# Fitting a nanobody to a helix-turn-helix protein

A phenylalanine on a helix, with a methionine and two glutamates nearby, marks the site studied here. The target is a helix-turn-helix protein from Pedobacter africanus, possibly one domain of it, and the binder is a nanobody (VHH).

Target sequence: MRIVLTQIENTYDLELMEQQFYTELGIAIRSHRRSKNLSQDYMAKKLNISQTAYSKIEAGKSGFSAFRLRHIFKLLGIDPRIIIAPILEG

Starting nanobody: QVQLVESGGGLVQAGDSLRLSCAASGRTEIIGVMGWFRQAPGKERERVASIGAISGRTDYADSVKGRFTISRDNAKRTLYLQMNTLKPEDTAVYYCAALDIDRRFYWGQGTQVTVSS

Modelled complex:
Amino acid sequence: MRIVLTQIENTYDLELMEQQFYTELGIAIRSHRRSKNLSQDYMAKKLNISQTAYSKIEAGKSGFSAFRLRHIFKLLGIDPRIIIAPILEG
Amino acid sequence: QVQLVESGGGLVQAGDSLRLSCAASGRTEIIGVMGWFRQAPGKERERVASIGAISGRTDYADSVKGRFTISRDNAKRTLYLQMNTLKPEDTAVYYCAALDIDRRFYWGQGTQVTVSS
Repeated sequence: MRIVLTQIENTYDLELMEQQFYTELGIAIRSHRRSKNLSQDYMAKKLNISQTAYSKIEAGKSGFSAFRLRHIFKLLGIDPRIIIAPILEG
Repeated sequence: QVQLVESGGGLVQAGDSLRLSCAASGRTEIIGVMGWFRQAPGKERERVASIGAISGRTDYADSVKGRFTISRDNAKRTLYLQMNTLKPEDTAVYYCAALDIDRRFYWGQGTQVTVSS
């Protein structure tokens, strides 16, 4: 937590952006998984979690560590080099 | 590291339009959401608008809905805020913000927008 910011912060607004972030990643992950014809169960097994837990990741309803995110990217061959990726391309 | 540089601020009259730009550089491949915040003197920094880097979904503060439009140009790595029908209450320093996959926020230095009556 960064407390040294010189300005008064509205933590609610920051949390809204974080929730939007999880939703964004879930959408991208689902799209890439489907493009490779992989099931949610397959992904869950590779990540050693339940299918329900995996489904929540894709729905943006579950936070996850940066380490787990990078593991998912590796499994799906997602290139993290695209800044602000075009959204309408699935 | 990600660097954000805002531009386009200035002094305008109520009812005018202004477009802010935010150029992003560095390791920008891990950015998932970008947005604009603003801070008026003595007030908390508040979110004005945000856009998902992947879906393009936008979200706006109620005070700016219908007047402001957030957009981006991925090829130029640039975020925009089109501000129409400006009011004196929109006077603030406007900051570009980005959120990466490690949930780290990045901030620009800010650009002043002043709206006179």

Structures and outcomes alike are computed rather than measured, with each mutation's effect inferred from how a predictive model rates the interface. Numbering runs sequentially along each chain and follows no antibody scheme.

At the start, that phenylalanine, target Phe21, lies against binder Val33 from the CDR1 loop and Leu99 and Ile101 from CDR3. CDR2 hydrogen-bonds to target Gln20 and Glu24, while framework Phe37 and Trp107 cover target Leu14. Each mutant is made from, and compared with, the best design so far, called the incumbent.

## CDR3 and the surface around target Phe21

What does I30T+R103Y do to the starting design?

Result: It is predicted to boost binding and becomes the incumbent. Binder Arg103 packs against and hydrogen-bonds to target Tyr22. The tyrosine replacing it spreads across target Phe21, Tyr22, Phe64, Ser65 and Ala66, and bonds to the backbone of Phe64 and Ser65. Binder Thr30 only grazes target Ile84, so the ring is the likelier cause, though the mutations are not separated.

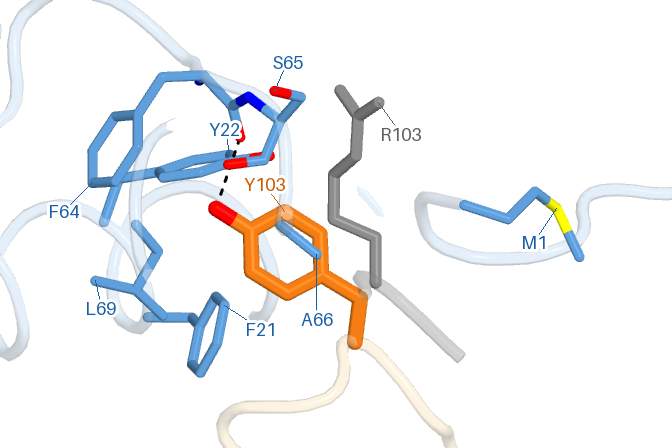
R103Y, with the old side chain in gray, the new in orange, and target residues including Phe21, Tyr22, Phe64 and Ser65 in blue. These views use one predicted model apiece and draw its polar contacts as dashes; only those that persist from model to model count as bonds in the text.

What comes of adding a hydroxyl with F105Y?

Result: The calculation is about neutral, and the incumbent stays. Binder Phe105 rests on target Leu14 and Met17. Tyrosine keeps the leucine contact but trades the methionine for packing and a hydrogen bond with target Glu18, apparently an even exchange.

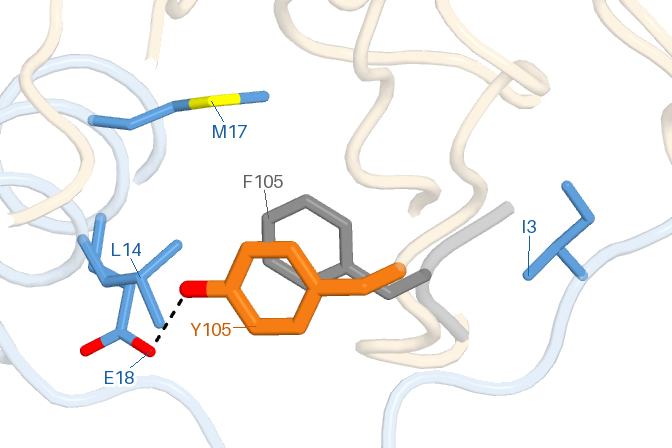
F105Y beside target Leu14, Met17 and Glu18.

How does D100G, which removes a side chain, fare?

Result: It is predicted to stabilize the complex and is carried forward. Aspartate and glycine both merely brush target Phe21, so direct contact does not explain this. Binder Ile101 gains packing on target Leu69, while binder Arg72 leaves target Ile87. Glycine's flexibility, or the loss of a charge, may let CDR3 settle more comfortably.

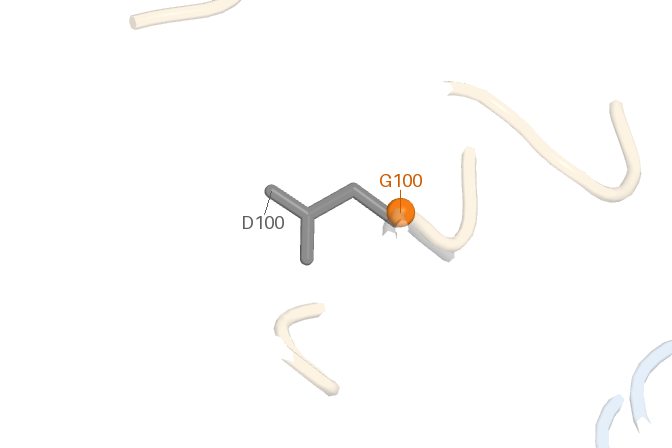
D100G, with no target residue near enough to be drawn.

What happens with R27Y+R57T+L99S?

Result: The calculation strongly disfavors this mutant. Binder Leu99 lies across target Met17, Glu18 and Phe21, whereas serine scarcely reaches the phenylalanine. Binder position 27 loses only a faint contact, and Thr57 keeps the backbone bond to target Gln20. Lost nonpolar cover at position 99 is therefore the leading suspect.

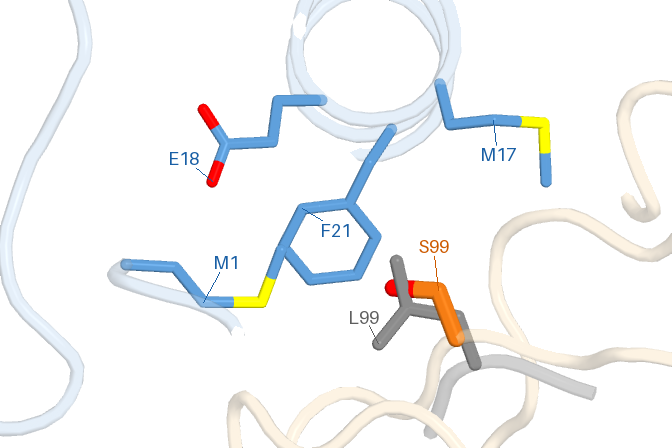
L99S with target Met17, Glu18 and Phe21.

How does the interface take V33N+R57H+A97L?

Result: Predicted binding is greatly diminished. Binder Val33 packs on target Met17, Gln20 and Phe21; asparagine keeps the Phe21 packing and bonds to the Met17 backbone. Binder Leu97 presses on that methionine as binder Phe37 loses it, and binder His57 lacks the backbone bond to target Gln20. The nanobody shifts, perhaps because a snug nonpolar patch cannot absorb the added bulk and polarity.

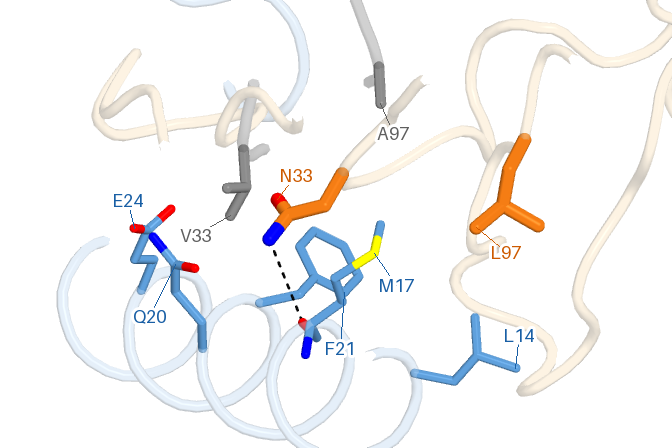
V33N+A97L among target Leu14, Met17, Gln20 and Phe21.

What does F105Y do now that binder Gly100 is present?

Result: Predicted stability is essentially unchanged, and the mutation is not kept. Binder Phe105 here touches target Leu14, Met17 and Glu18. Tyrosine adds hydrogen bonds to target Glu18 and the Leu14 backbone, but both it and binder Leu99 lose target Met17, which may cancel the gain.

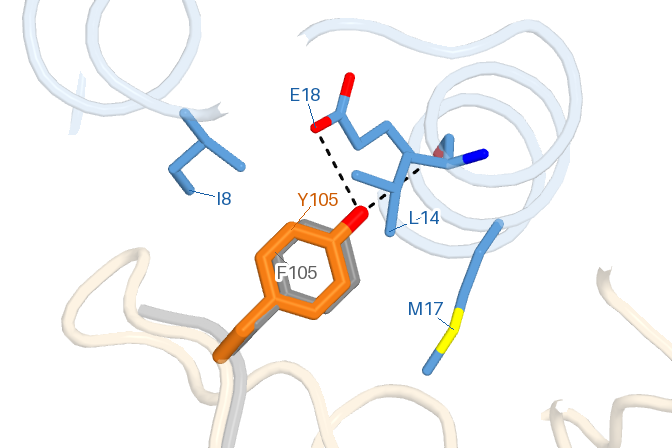
F105Y near target Ile8, Leu14, Met17 and Glu18.

And what of the combination G32V+I51K+F105Y?

Result: Favored by the calculation, this mutant becomes the incumbent. Binder Gly32 hardly meets the target, while valine packs on target Phe21, Glu24 and Leu25. Binder position 51 stays marginal, and Tyr105 again gives up target Met17 while bonding to Glu18. Elsewhere, binder Ile101 reaches target Phe73, and binder Arg45 forms a salt bridge with target Asp13 as binder Arg47 lets go of it. Since F105Y alone is neutral, valine filling a gap is a plausible, unproven explanation.

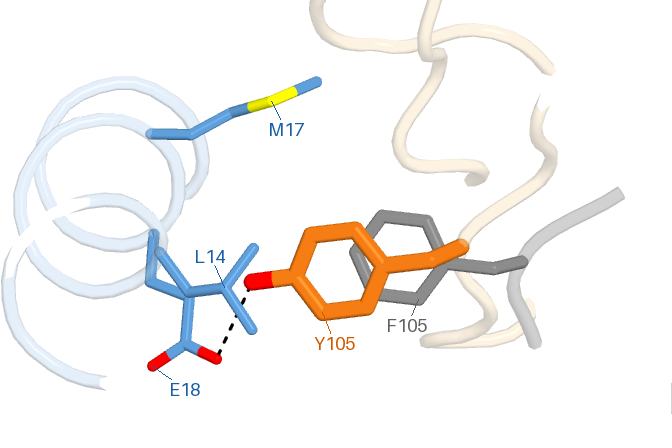
F105Y against target Leu14, Met17 and Glu18.

## The target's Phe64–Ser65 loop and its surroundings

What follows from R27N+Y103I?

Result: The pair is predicted to destabilize the complex severely. Binder Ile103 still touches target Phe21, Ser65 and Ala66, but loses Tyr22, Phe64 and Leu69, and has no hydroxyl to bond to the loop's backbone. Binder position 27 gives up only a glancing contact with target Arg81, so losing tyrosine probably matters more.

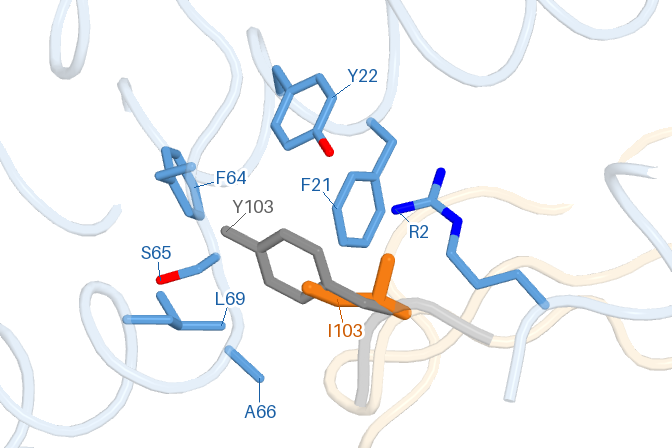
Y103I with target Phe21, Tyr22, Phe64, Ser65 and Leu69.

How do the larger side chains of S55I+Y103W perform?

Result: They are disfavored by the calculation. Binder Trp103 retains the tyrosine's packing partners, adds target Ile3 and bonds to target Tyr22, yet misses the backbone of target Ser65. Binder Ile55 exchanges serine's side-chain hydrogen bond to target Glu24 for packing on Glu24 and Ile27. Extra surface seems not to repay the particular bonds lost.

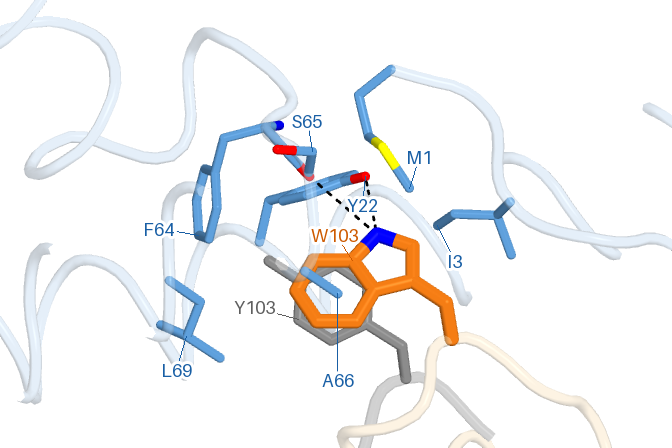
Y103W among target Ile3, Tyr22, Phe64 and Ser65.

What if I54F+G100D+Y103R pairs a new ring with two starting residues?

Result: This is predicted to diminish binding. Binder Phe54 extends to target Ile27 and Ser31, but binder Arg103 leaves the loop, holding only target Phe21 and Tyr22. Binder Asp100 undoes a favored mutation, and Ala53 loses its backbone bond to target Glu24. The reversions could mask any benefit from phenylalanine.

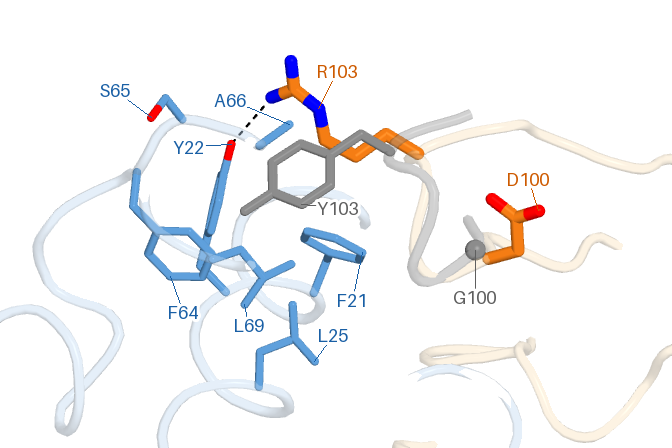
G100D+Y103R with target Phe21, Tyr22, Phe64 and Ser65.

What is the effect of removing a charge with D102N?

Result: The complex is predicted to be destabilized. Neither residue at binder position 102 holds a steady target contact. However, neighboring Tyr103 loses its bonds to the backbone of target Phe64 and Ser65 and engages target Glu18 instead. The aspartate may act indirectly, helping CDR3 aim the tyrosine.

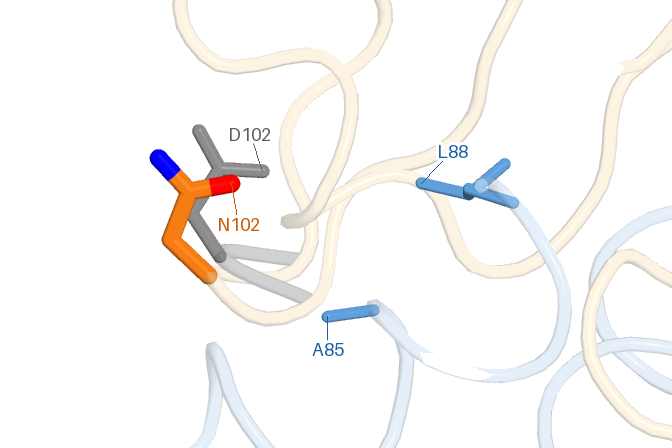
D102N with target Ala85 and Leu88.

Where does R57H+Y103I lead?

Result: It is heavily disfavored in the calculation. Binder His57 preserves the backbone bond to target Gln20, while binder Ile103 retains only target Phe21 and Ala66. The two mutants carrying Y103I thus fare alike despite different partners, which strengthens the case for tyrosine.

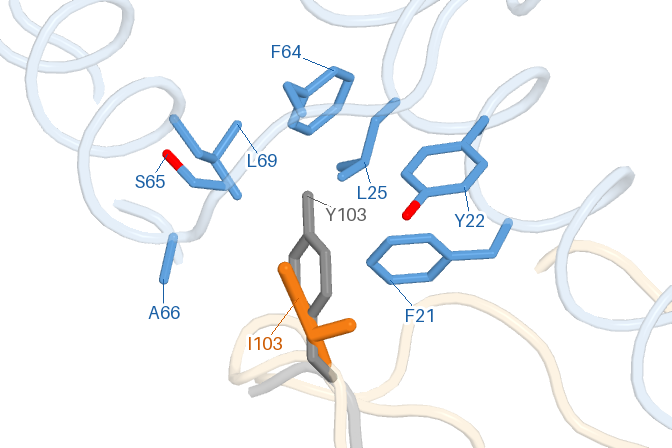
Y103I beside target Phe21, Tyr22, Phe64 and Ala66.

## Along the helix carrying target Met17 and Glu24

How does I54Y+L99E compare with the incumbent?

Result: Binding is predicted to diminish. Binder Glu99 keeps the leucine's contact with target Phe21 but places a negative charge near target Glu18, where repulsion is likely. Binder Tyr54 keeps its backbone bond to target Glu24 while moving its packing from that residue to target Ile27 and Ile87. Either mutation could contribute.

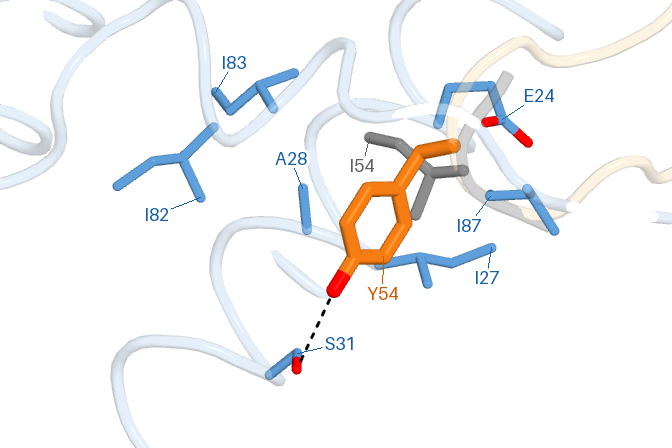
I54Y near target Glu24, Ile27, Ala28 and Ile87.

What does the calculation make of G52K+I54S+L99G?

Result: It disfavors the mutant by a wide margin. No reliable arrangement of the complex emerges, so new contacts cannot be read. In the incumbent, binder Ile54 covers target Glu24 and Ala28, and binder Leu99 covers target Glu18 and Phe21. Shrinking both probably removes support, while lysine may crowd the spot where binder Gly52 skims the helix.

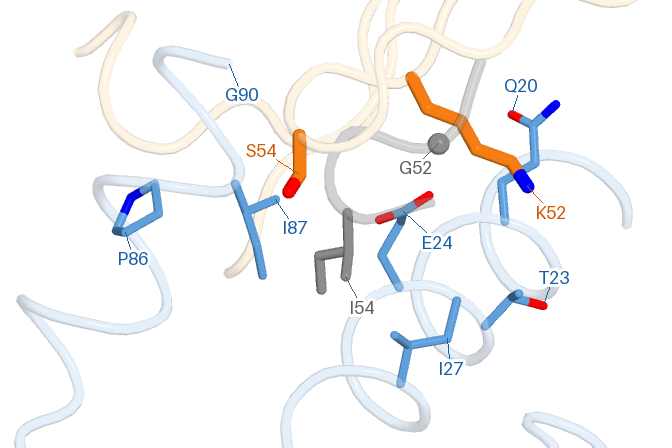
G52K+I54S with target Gln20, Thr23, Glu24 and Ile27.

What does trimming a methyl group with A98G do?

Result: Predicted binding stays about level, and the incumbent remains. Alanine and glycine each just graze target Met17, so there appears to be little contact to lose.

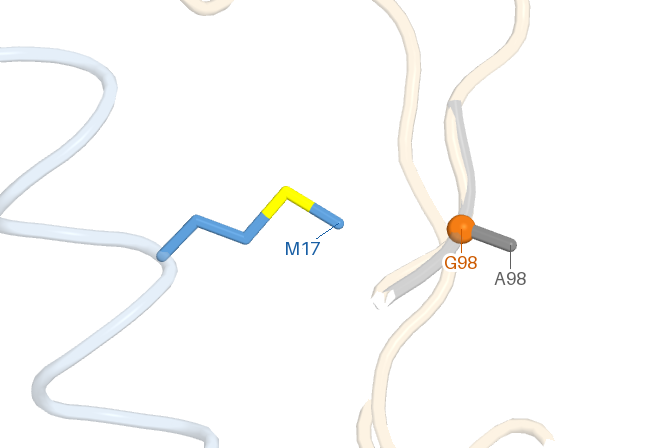
A98G near target Met17, with the old binder laid onto the new pose.

## CDR1 and its neighboring loops

How does T30S affect the complex?

Result: The calculation shows no real preference, so binder Thr30 stays. Threonine has no lasting target contact, and serine only brushes target Arg81 and Ile83, consistent with a position at the rim.

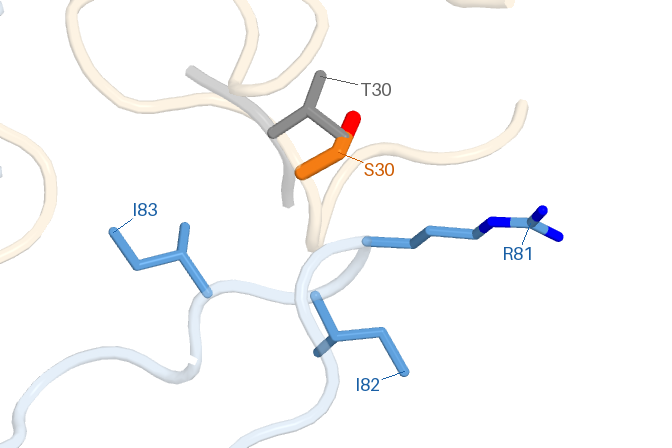
T30S beside target Arg81, Ile82 and Ile83.

What do the two leucines of E29L+Y103L bring?

Result: A large destabilization is predicted. Binder Leu103 holds only target Phe21 and Ala66, without the tyrosine's hydrogen bonds, and position 29 swaps one faint contact for another. The nanobody moves, bringing its Thr30 against target Pro80 and Ile84. Like isoleucine, leucine seems a poor substitute for the hydroxyl-bearing ring.

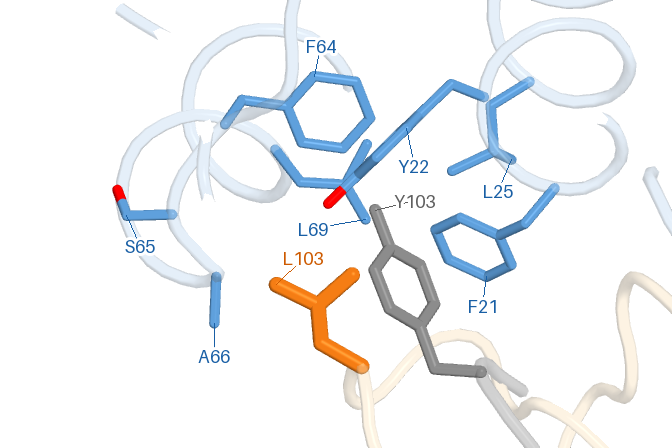
Y103L with target Phe21, Tyr22, Phe64 and Ala66.

How is T30D+G52F+L99V received?

Result: It is predicted to diminish binding sharply. Binder Phe52 packs on target Gln20 and Glu24, which glycine only skims. Binder Val99 keeps target Phe21 but exchanges Glu18 for Met17, and binder Asp30 hardly reaches target Arg81. The nanobody changes position, losing the bond from its Ala53 to target Glu24 and the salt bridge to target Asp13. The bulky new ring may be displacing CDR2.

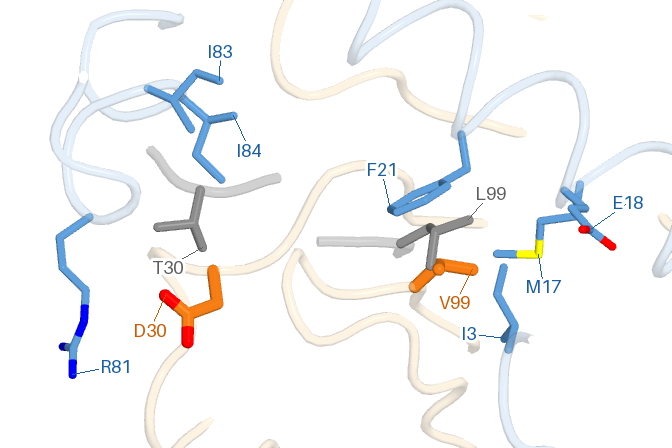
T30D+L99V with target Met17, Glu18, Phe21 and Arg81.

What becomes of the complex with V32I+G35E+S55E?

Result: It is predicted to be greatly destabilized. The mutant cannot be placed with confidence, leaving only the old contacts as clues. Binder Gly35 lies next to target Met17, where glutamate may lack room, and binder Ser55 bonds to target Glu24, which glutamate could repel. Isoleucine might also overfill the space of binder Val32.

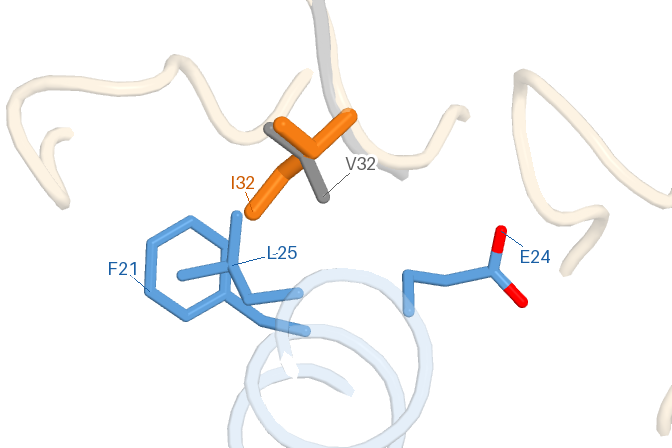
V32I near target Phe21, Glu24 and Leu25, with the mutant laid onto the earlier design's pose.

## The whole interface

The best design carries I30T+G32V+I51K+D100G+R103Y+F105Y. The calculation strongly favors it over the start and models its interface with confidence.

Final nanobody: QVQLVESGGGLVQAGDSLRLSCAASGRTETIVVMGWFRQAPGKERERVASKGAISGRTDYADSVKGRFTISRDNAKRTLYLQMNTLKPEDTAVYYCAALGIDYRYYWGQGTQVTVSS

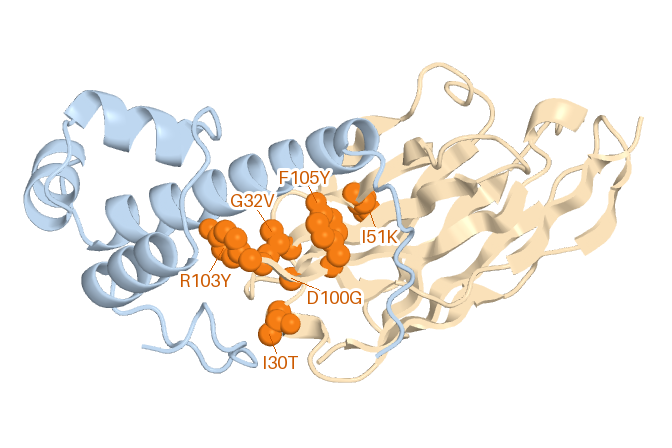
The final complex, with the target in pale blue, the binder in pale orange and side chains that differ from the start as orange spheres.

What does this target want from a binder? The predictions favor nonpolar cover around target Phe21, supplied by binder Val32, Val33 and Leu99, with binder Ile101 on target Leu69 and Phe73. They favor tyrosine at binder position 103, the only residue tried there that bonds to the backbone of both target Phe64 and Ser65, although it is never mutated alone. Single mutations support binder Gly100 and Asp102, which probably shape that CDR3 loop.

Around target Leu14, the favored design places aromatic rings at binder positions 37, 105 and 107, with phenylalanine and tyrosine about equal at 105. Its CDR2 keeps a small Gly52, a nonpolar Ile54, and serines at 50 and 55 that hydrogen-bond to target Gln20 and Glu24.

The predictions disfavor mutants that replace binder Tyr103, especially with an aliphatic residue, or that shrink or charge Leu99, make position 33 polar, enlarge Gly35 or Gly52, or set an acid beside target Glu18 or Glu24. These warnings come from combined mutations, so each position's share remains an inference.